Substitutions in a nanobody against a Chitinophaga DUF3006 domain-containing protein

The target is a DUF3006 domain-containing protein from Chitinophaga.

Target sequence: MEQFTLDFDLDGKGYIVVVTPQTMPDGTIYNARLEDLDIRFLPAEDGSLLPVSTTGADPRLLNAIATRILERVNAKNRGKDMGSIP

Starting nanobody, numbered sequentially along the chain: DVQLVESGGGLVQPGGSLRLSCAASESISSIPIIAWYRQGPGEQRELVAVIFSTGTISYADSVKGRFTISRDNAKNMVYLLMSNLRPEDTAVYYCNRRKNDPWGQGTQVTVSS

All structures and binding outcomes here come from computational prediction, and none has been measured.

1. Consider P32->K in the binder's CDR1. It leaves predicted binding about the same. Like the proline, the lysine rests against target E35, and it adds a salt bridge to target D36. Binder R98 also trades an unfavorable approach to target K13 for salt bridges with target D7 and D9. The contacts do not explain why these pairings bring no benefit. The starting design remains the parent sequence.

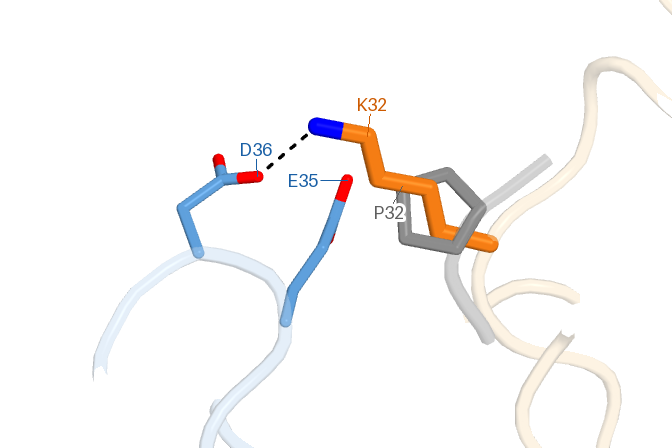
P32->K near target E35 and D36, with the old side chain gray, the new one orange and target residues blue. Each close-up shows one of several predicted models, with close polar atoms joined by dashes; the discussion ignores those that don't recur across predictions.

2. With P32->S in place, predicted binding stays level. Serine keeps the contact with target E35, and binder K64 gains a hydrogen bond to the backbone of target Q3. The proline ring seems dispensable for this contact, but the substitution is not kept.

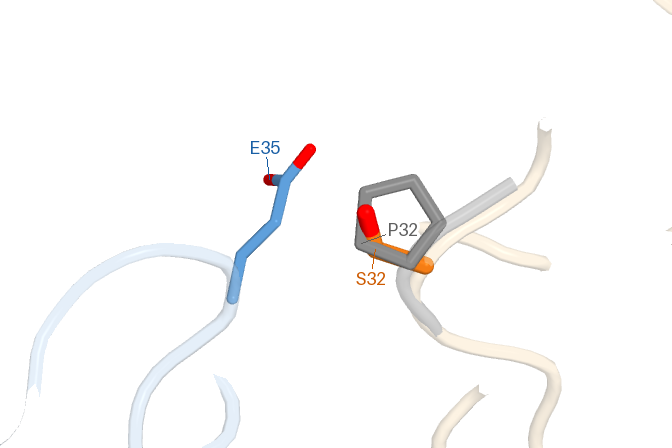
P32->S beside target E35.

3. Comparing K99->R in CDR3 with the parent sequence gives a positive result for predicted binding. The lysine only grazes target D7, D9 and G14. Arginine lies along target D7, F8 and D9, forming a salt bridge with D7 and a hydrogen bond to its backbone. Binder N100 also gains a bond to the backbone of target G14. Since the charge is unchanged, the advantage probably comes from the reach and extra hydrogen bond donors of the guanidinium group. This variant becomes the parent sequence.

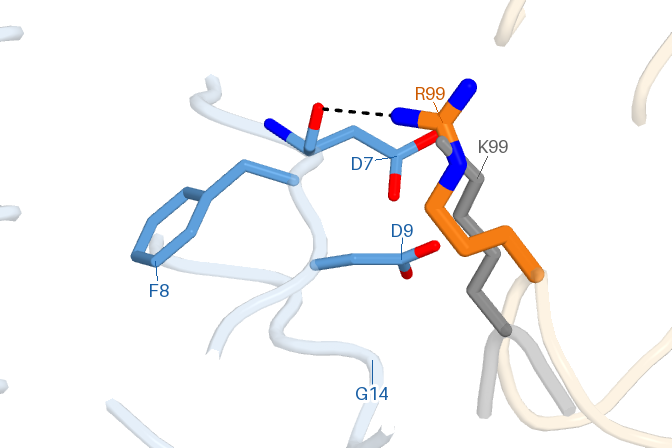
K99->R with target D7, F8, D9 and G14.

4. The pairing of I33->N in CDR1 with S58->R in CDR2 is a large loss for predicted binding. No reliable complex emerges. In the parent sequence, I33 packs against target I16 and E35, while S58 hydrogen bonds to target T5 and touches V18. Asparagine may weaken the nonpolar contact, and arginine may crowd the serine's site, but their effects cannot be separated. Both are dropped.

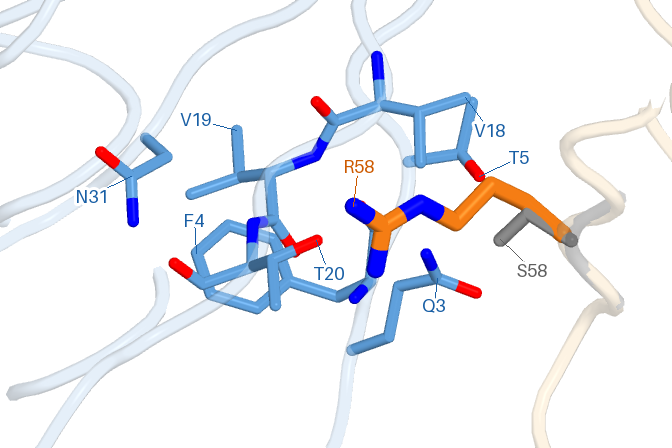
S58->R laid onto the parent's pose, near target Q3, F4, T5 and V18.

5. The binder with R98->G in CDR3 is predicted to underperform the parent sequence by a wide margin. Its placement on the target becomes uncertain. The arginine only brushes target G14, I16 and E35, so direct contacts hardly explain the loss. Glycine may loosen the loop that presents binder R99, or a positive charge may matter near this acidic surface. R98 stays.

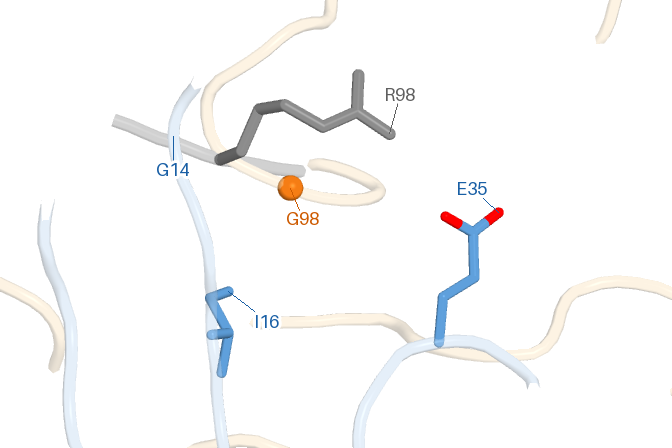
R98->G with target G14, I16 and E35.

6. The variant carrying F52->Y and I57->L, both in CDR2, is expected to bind less tightly than the parent sequence. F52 packs against target V18, R33 and L34. Tyrosine adds a hydrogen bond to the backbone of R33 but loses L34, and binder T56 loses target V18. Either residue at binder position 57 only grazes target Q3. The new bond may be poor payment for the lost packing, although the leucine could share the blame. Neither is kept.

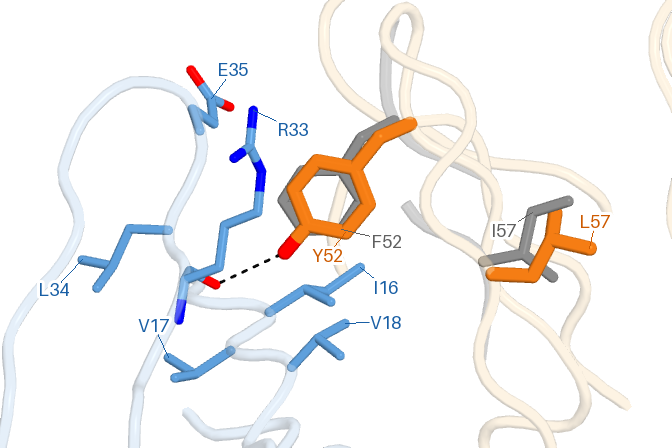
F52->Y and I57->L, with target V18, R33 and L34.

7. Take A35->P in CDR1 together with F52->W. The pair sharply hurts predicted binding. The model finds no dependable arrangement for the complex. A35 makes only slight contact with target I16, but proline lacks a backbone NH and could disrupt the binder's strand. Tryptophan may fit poorly where F52 meets target V18, R33 and L34. Either could be responsible, and both are discarded.

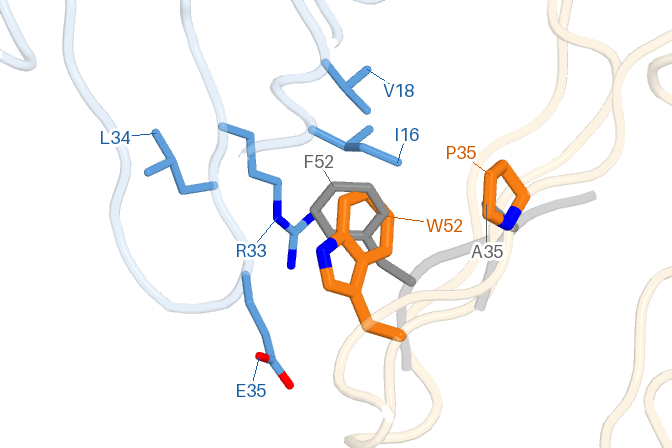
A35->P and F52->W, with target I16, V18, R33 and L34.

8. With T54->D and T56->I in CDR2, predicted binding rises. The hydrogen bond from T54 to target R33 becomes a salt bridge from the aspartate. I56 packs against the same arginine, though it loses the threonine's contact with target V18. Arginine offers both a charged tip and a nonpolar stem, so an acid and a hydrophobic neighbor plausibly suit it. Their separate contributions are unknown, and both enter the parent sequence.

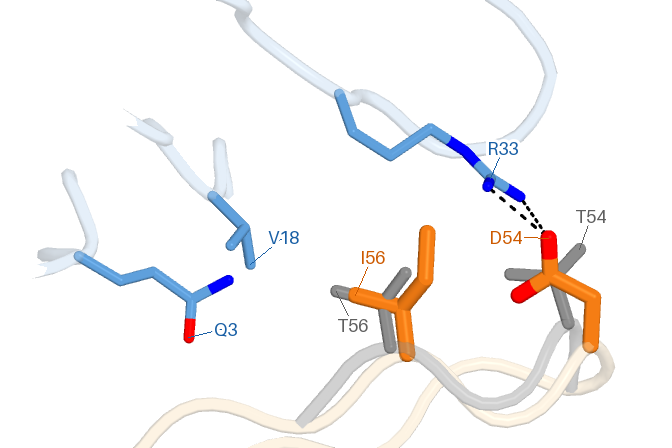
T54->D and T56->I, with target Q3, V18 and R33.

9. Set against the parent sequence, P32->N with A35->V is negative for computed binding. N32 exchanges packing on target E35 for a hydrogen bond to its backbone, and V35 presses on target I16 more fully than alanine does. However, binder V50 loses I16 and binder F52 loses target L34. The larger valine may displace its neighbors, though this trial does not isolate it. The pair is set aside.

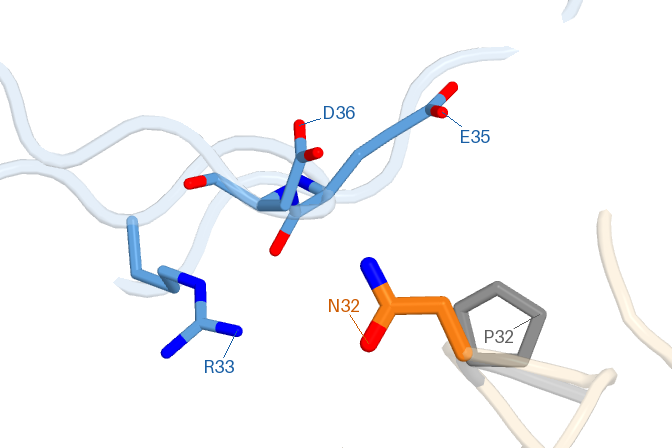
P32->N with target R33, E35 and D36.

10. The combination of I28->L in CDR1 and S58->D is a gain for predicted binding. Neither residue at binder position 28 touches the target steadily. The aspartate keeps the serine's contacts with target T5 and V18, adds hydrogen bonds to target Q3 and the T5 backbone, and packs against Q3 and F4. Binder I57 also bonds to Q3 through its backbone. A short side chain with two accepting oxygens seems well suited to this strand, making D58 the likelier contributor, though it is not tested alone. Both are carried forward.

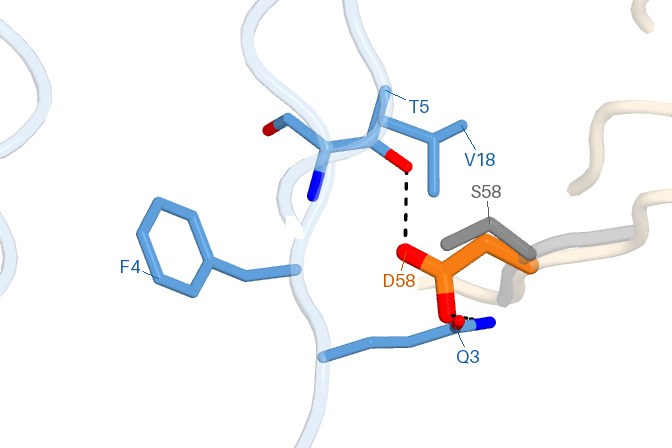
S58->D with target Q3, F4, T5 and V18.

11. The binder with I33->V and, in CDR3, D101->L roughly matches the parent sequence in predicted binding. The shorter valine keeps target I16 but loses E35, and binder position 101 has no steady contact before or after. Target D9 gives up its hydrogen bond with binder N100 and gains a salt bridge with binder R99, which may compensate. The parent sequence is unchanged.

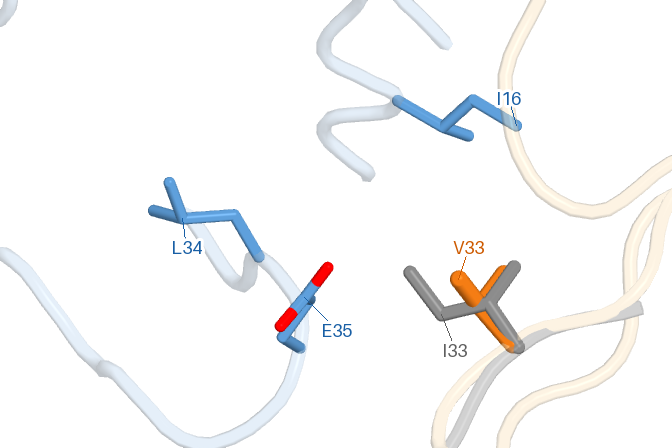
I33->V with target I16, L34 and E35.

12. The variant with D54->L and D58->S is predicted to bind far less tightly than the parent sequence. Leucine cannot form the salt bridge with target R33 and makes no lasting contact. Serine retains target T5 and V18 but gives up Q3, F4 and the T5 backbone. The result supports the value of the two aspartates without showing which matters more, and both stay.

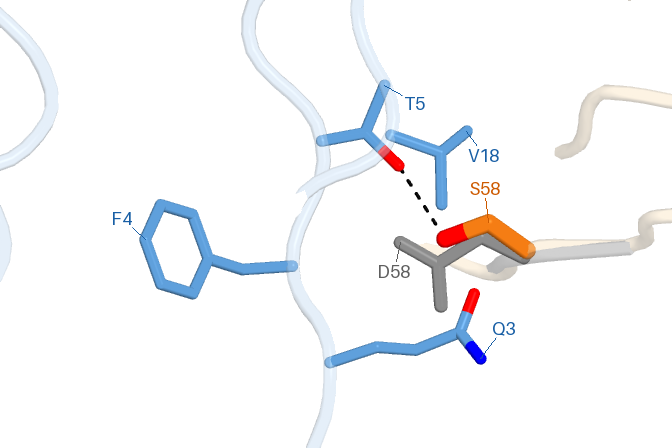
D58->S with target Q3, F4, T5 and V18.

13. Now consider P32->K combined with I33->V. Predicted binding hardly changes. K32 again pairs with target D36, while V33 keeps target E35 and loses I16, and binder N100 loses its bond to target D9. As in trial 1, the added salt bridge brings no net gain, perhaps because water competes for the charges. Neither substitution is adopted.

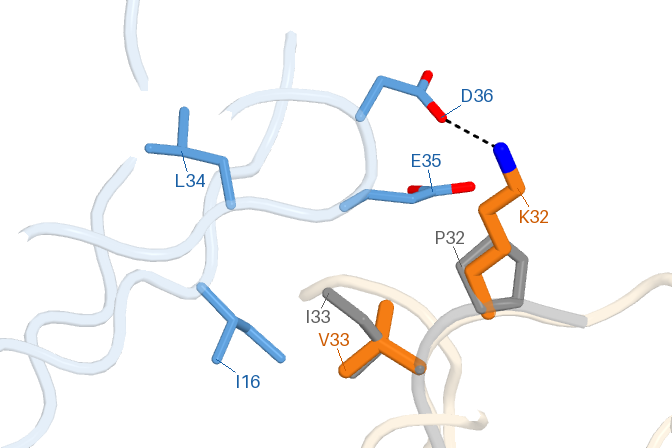
P32->K and I33->V, with target I16, E35 and D36.

14. With P32->L and, in CDR3, R97->F, predicted binding falls steeply. Leucine preserves the packing on target E35, whereas F97 loses the arginine's slight contact with target I16. Binder L47 also loses target D7 and I16, and binder R99 loses its bond to the D7 backbone. Since position 32 tolerates lysine and serine, suspicion falls on F97, which may disturb neighboring side chains. The pair is rejected.

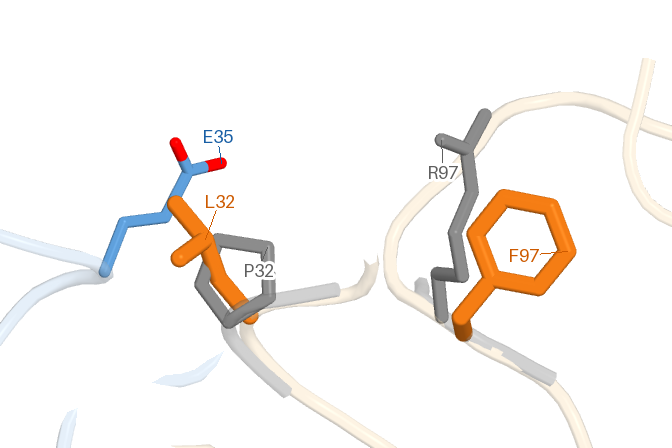
P32->L and R97->F, with target E35.

15. Relative to the parent sequence, D58->F with N100->Y is strongly negative for predicted binding. No trustworthy binding geometry is found. D58 hydrogen bonds to target Q3 and T5, while N100, in CDR3, bonds to target D9 and the backbones of G12 and G14. Bulky rings are unlikely to reproduce these close polar networks, although either substitution alone might account for the loss. Neither is retained.

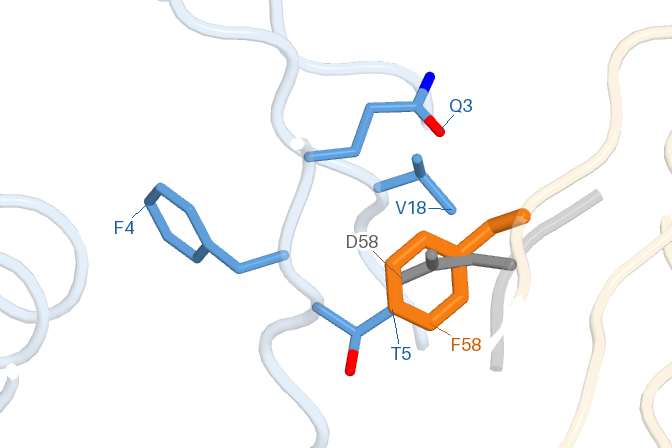
D58->F with target Q3, F4, T5 and V18.

16. Together, R97->H and R98->F are a major loss for predicted binding. In the current parent sequence, R98 packs against target G14 and forms a salt bridge with target E35. Phenylalanine only skims E35, and H97 has no steady contact. As in trial 14, binder L47 loses target I16 and binder R99 loses its bond to the target D7 backbone, suggesting that R97 supports the interface indirectly. Both arginines stay.

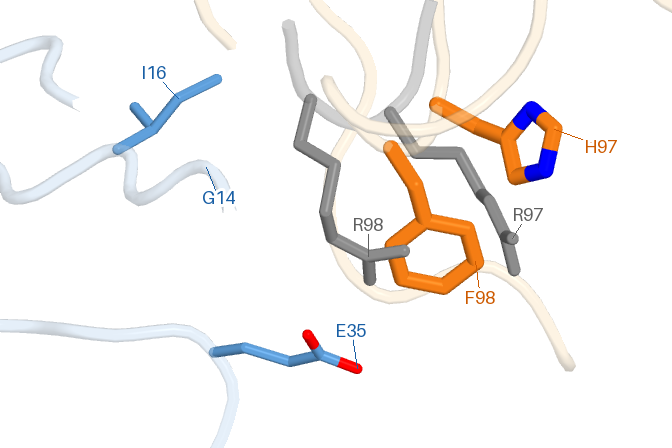
R97->H and R98->F, with target G14, I16 and E35.

17. The binder with F52->W and R98->I is expected to fall far short of the parent sequence. Tryptophan keeps target V18 and R33 but, like tyrosine, loses L34. Isoleucine forfeits the salt bridge with target E35 and only grazes G14. Binder L47 and D58 also lose packing on target I16 and V18. Removing R98 could suffice, given trial 5, so the tryptophan's share is uncertain. Both are discarded.

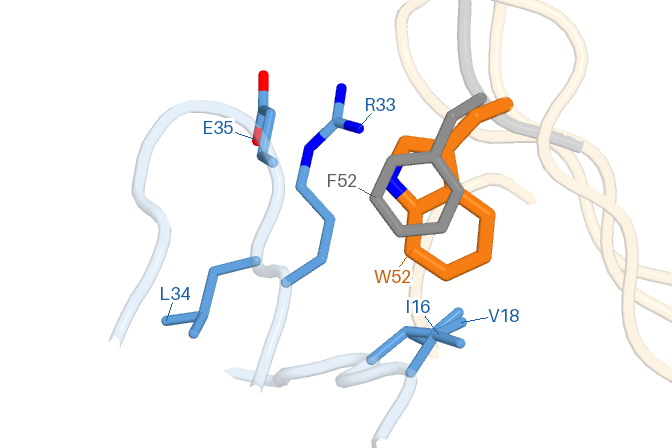
F52->W with target V18, R33 and L34.

The best design is that of trial 10, which carries I28->L, T54->D, T56->I, S58->D and K99->R. It has a confidently modelled interface and is predicted to bind far better than the starting nanobody.

Final sequence: DVQLVESGGGLVQPGGSLRLSCAASESLSSIPIIAWYRQGPGEQRELVAVIFSDGIIDYADSVKGRFTISRDNAKNMVYLLMSNLRPEDTAVYYCNRRRNDPWGQGTQVTVSS

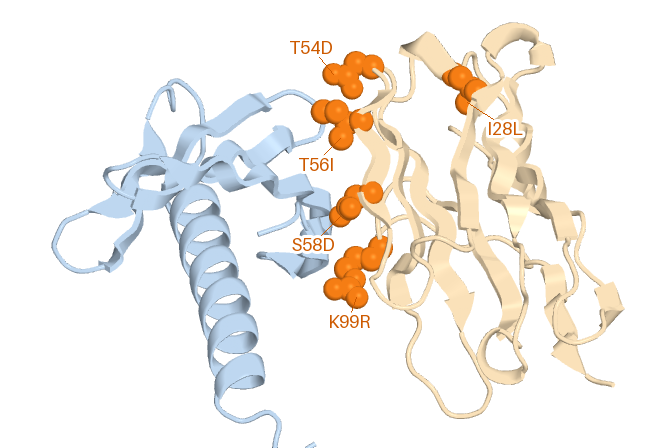
The final complex, with the target pale blue, the binder pale orange and the side chains that differ from the start as orange spheres.

The predictions favor a binder with polar anchors around a nonpolar center. In CDR2, they favor aspartate at 58 for target Q3 and T5, aspartate at 54 with isoleucine at 56 for target R33, and phenylalanine at 52 against target V18 and L34. In CDR3, they favor arginine at 99 for target D7, arginine at 98 near target E35, and the small polar N100 beside target G12 and G14. Binder I33 and L47 cover target I16, while the untested framework residues Y37 and K64 pair with target D7 and E2.

Binder positions 32 and 101 tolerate some change, as does 33 with valine, but a salt bridge to target D36 earns no predicted gain. The predictions argue against replacing binder R97 or R98, removing the CDR2 aspartates, enlarging A35 or F52, or putting bulky residues at 58 and 100. Apart from the warning about R98, these cautions rest only on paired substitutions.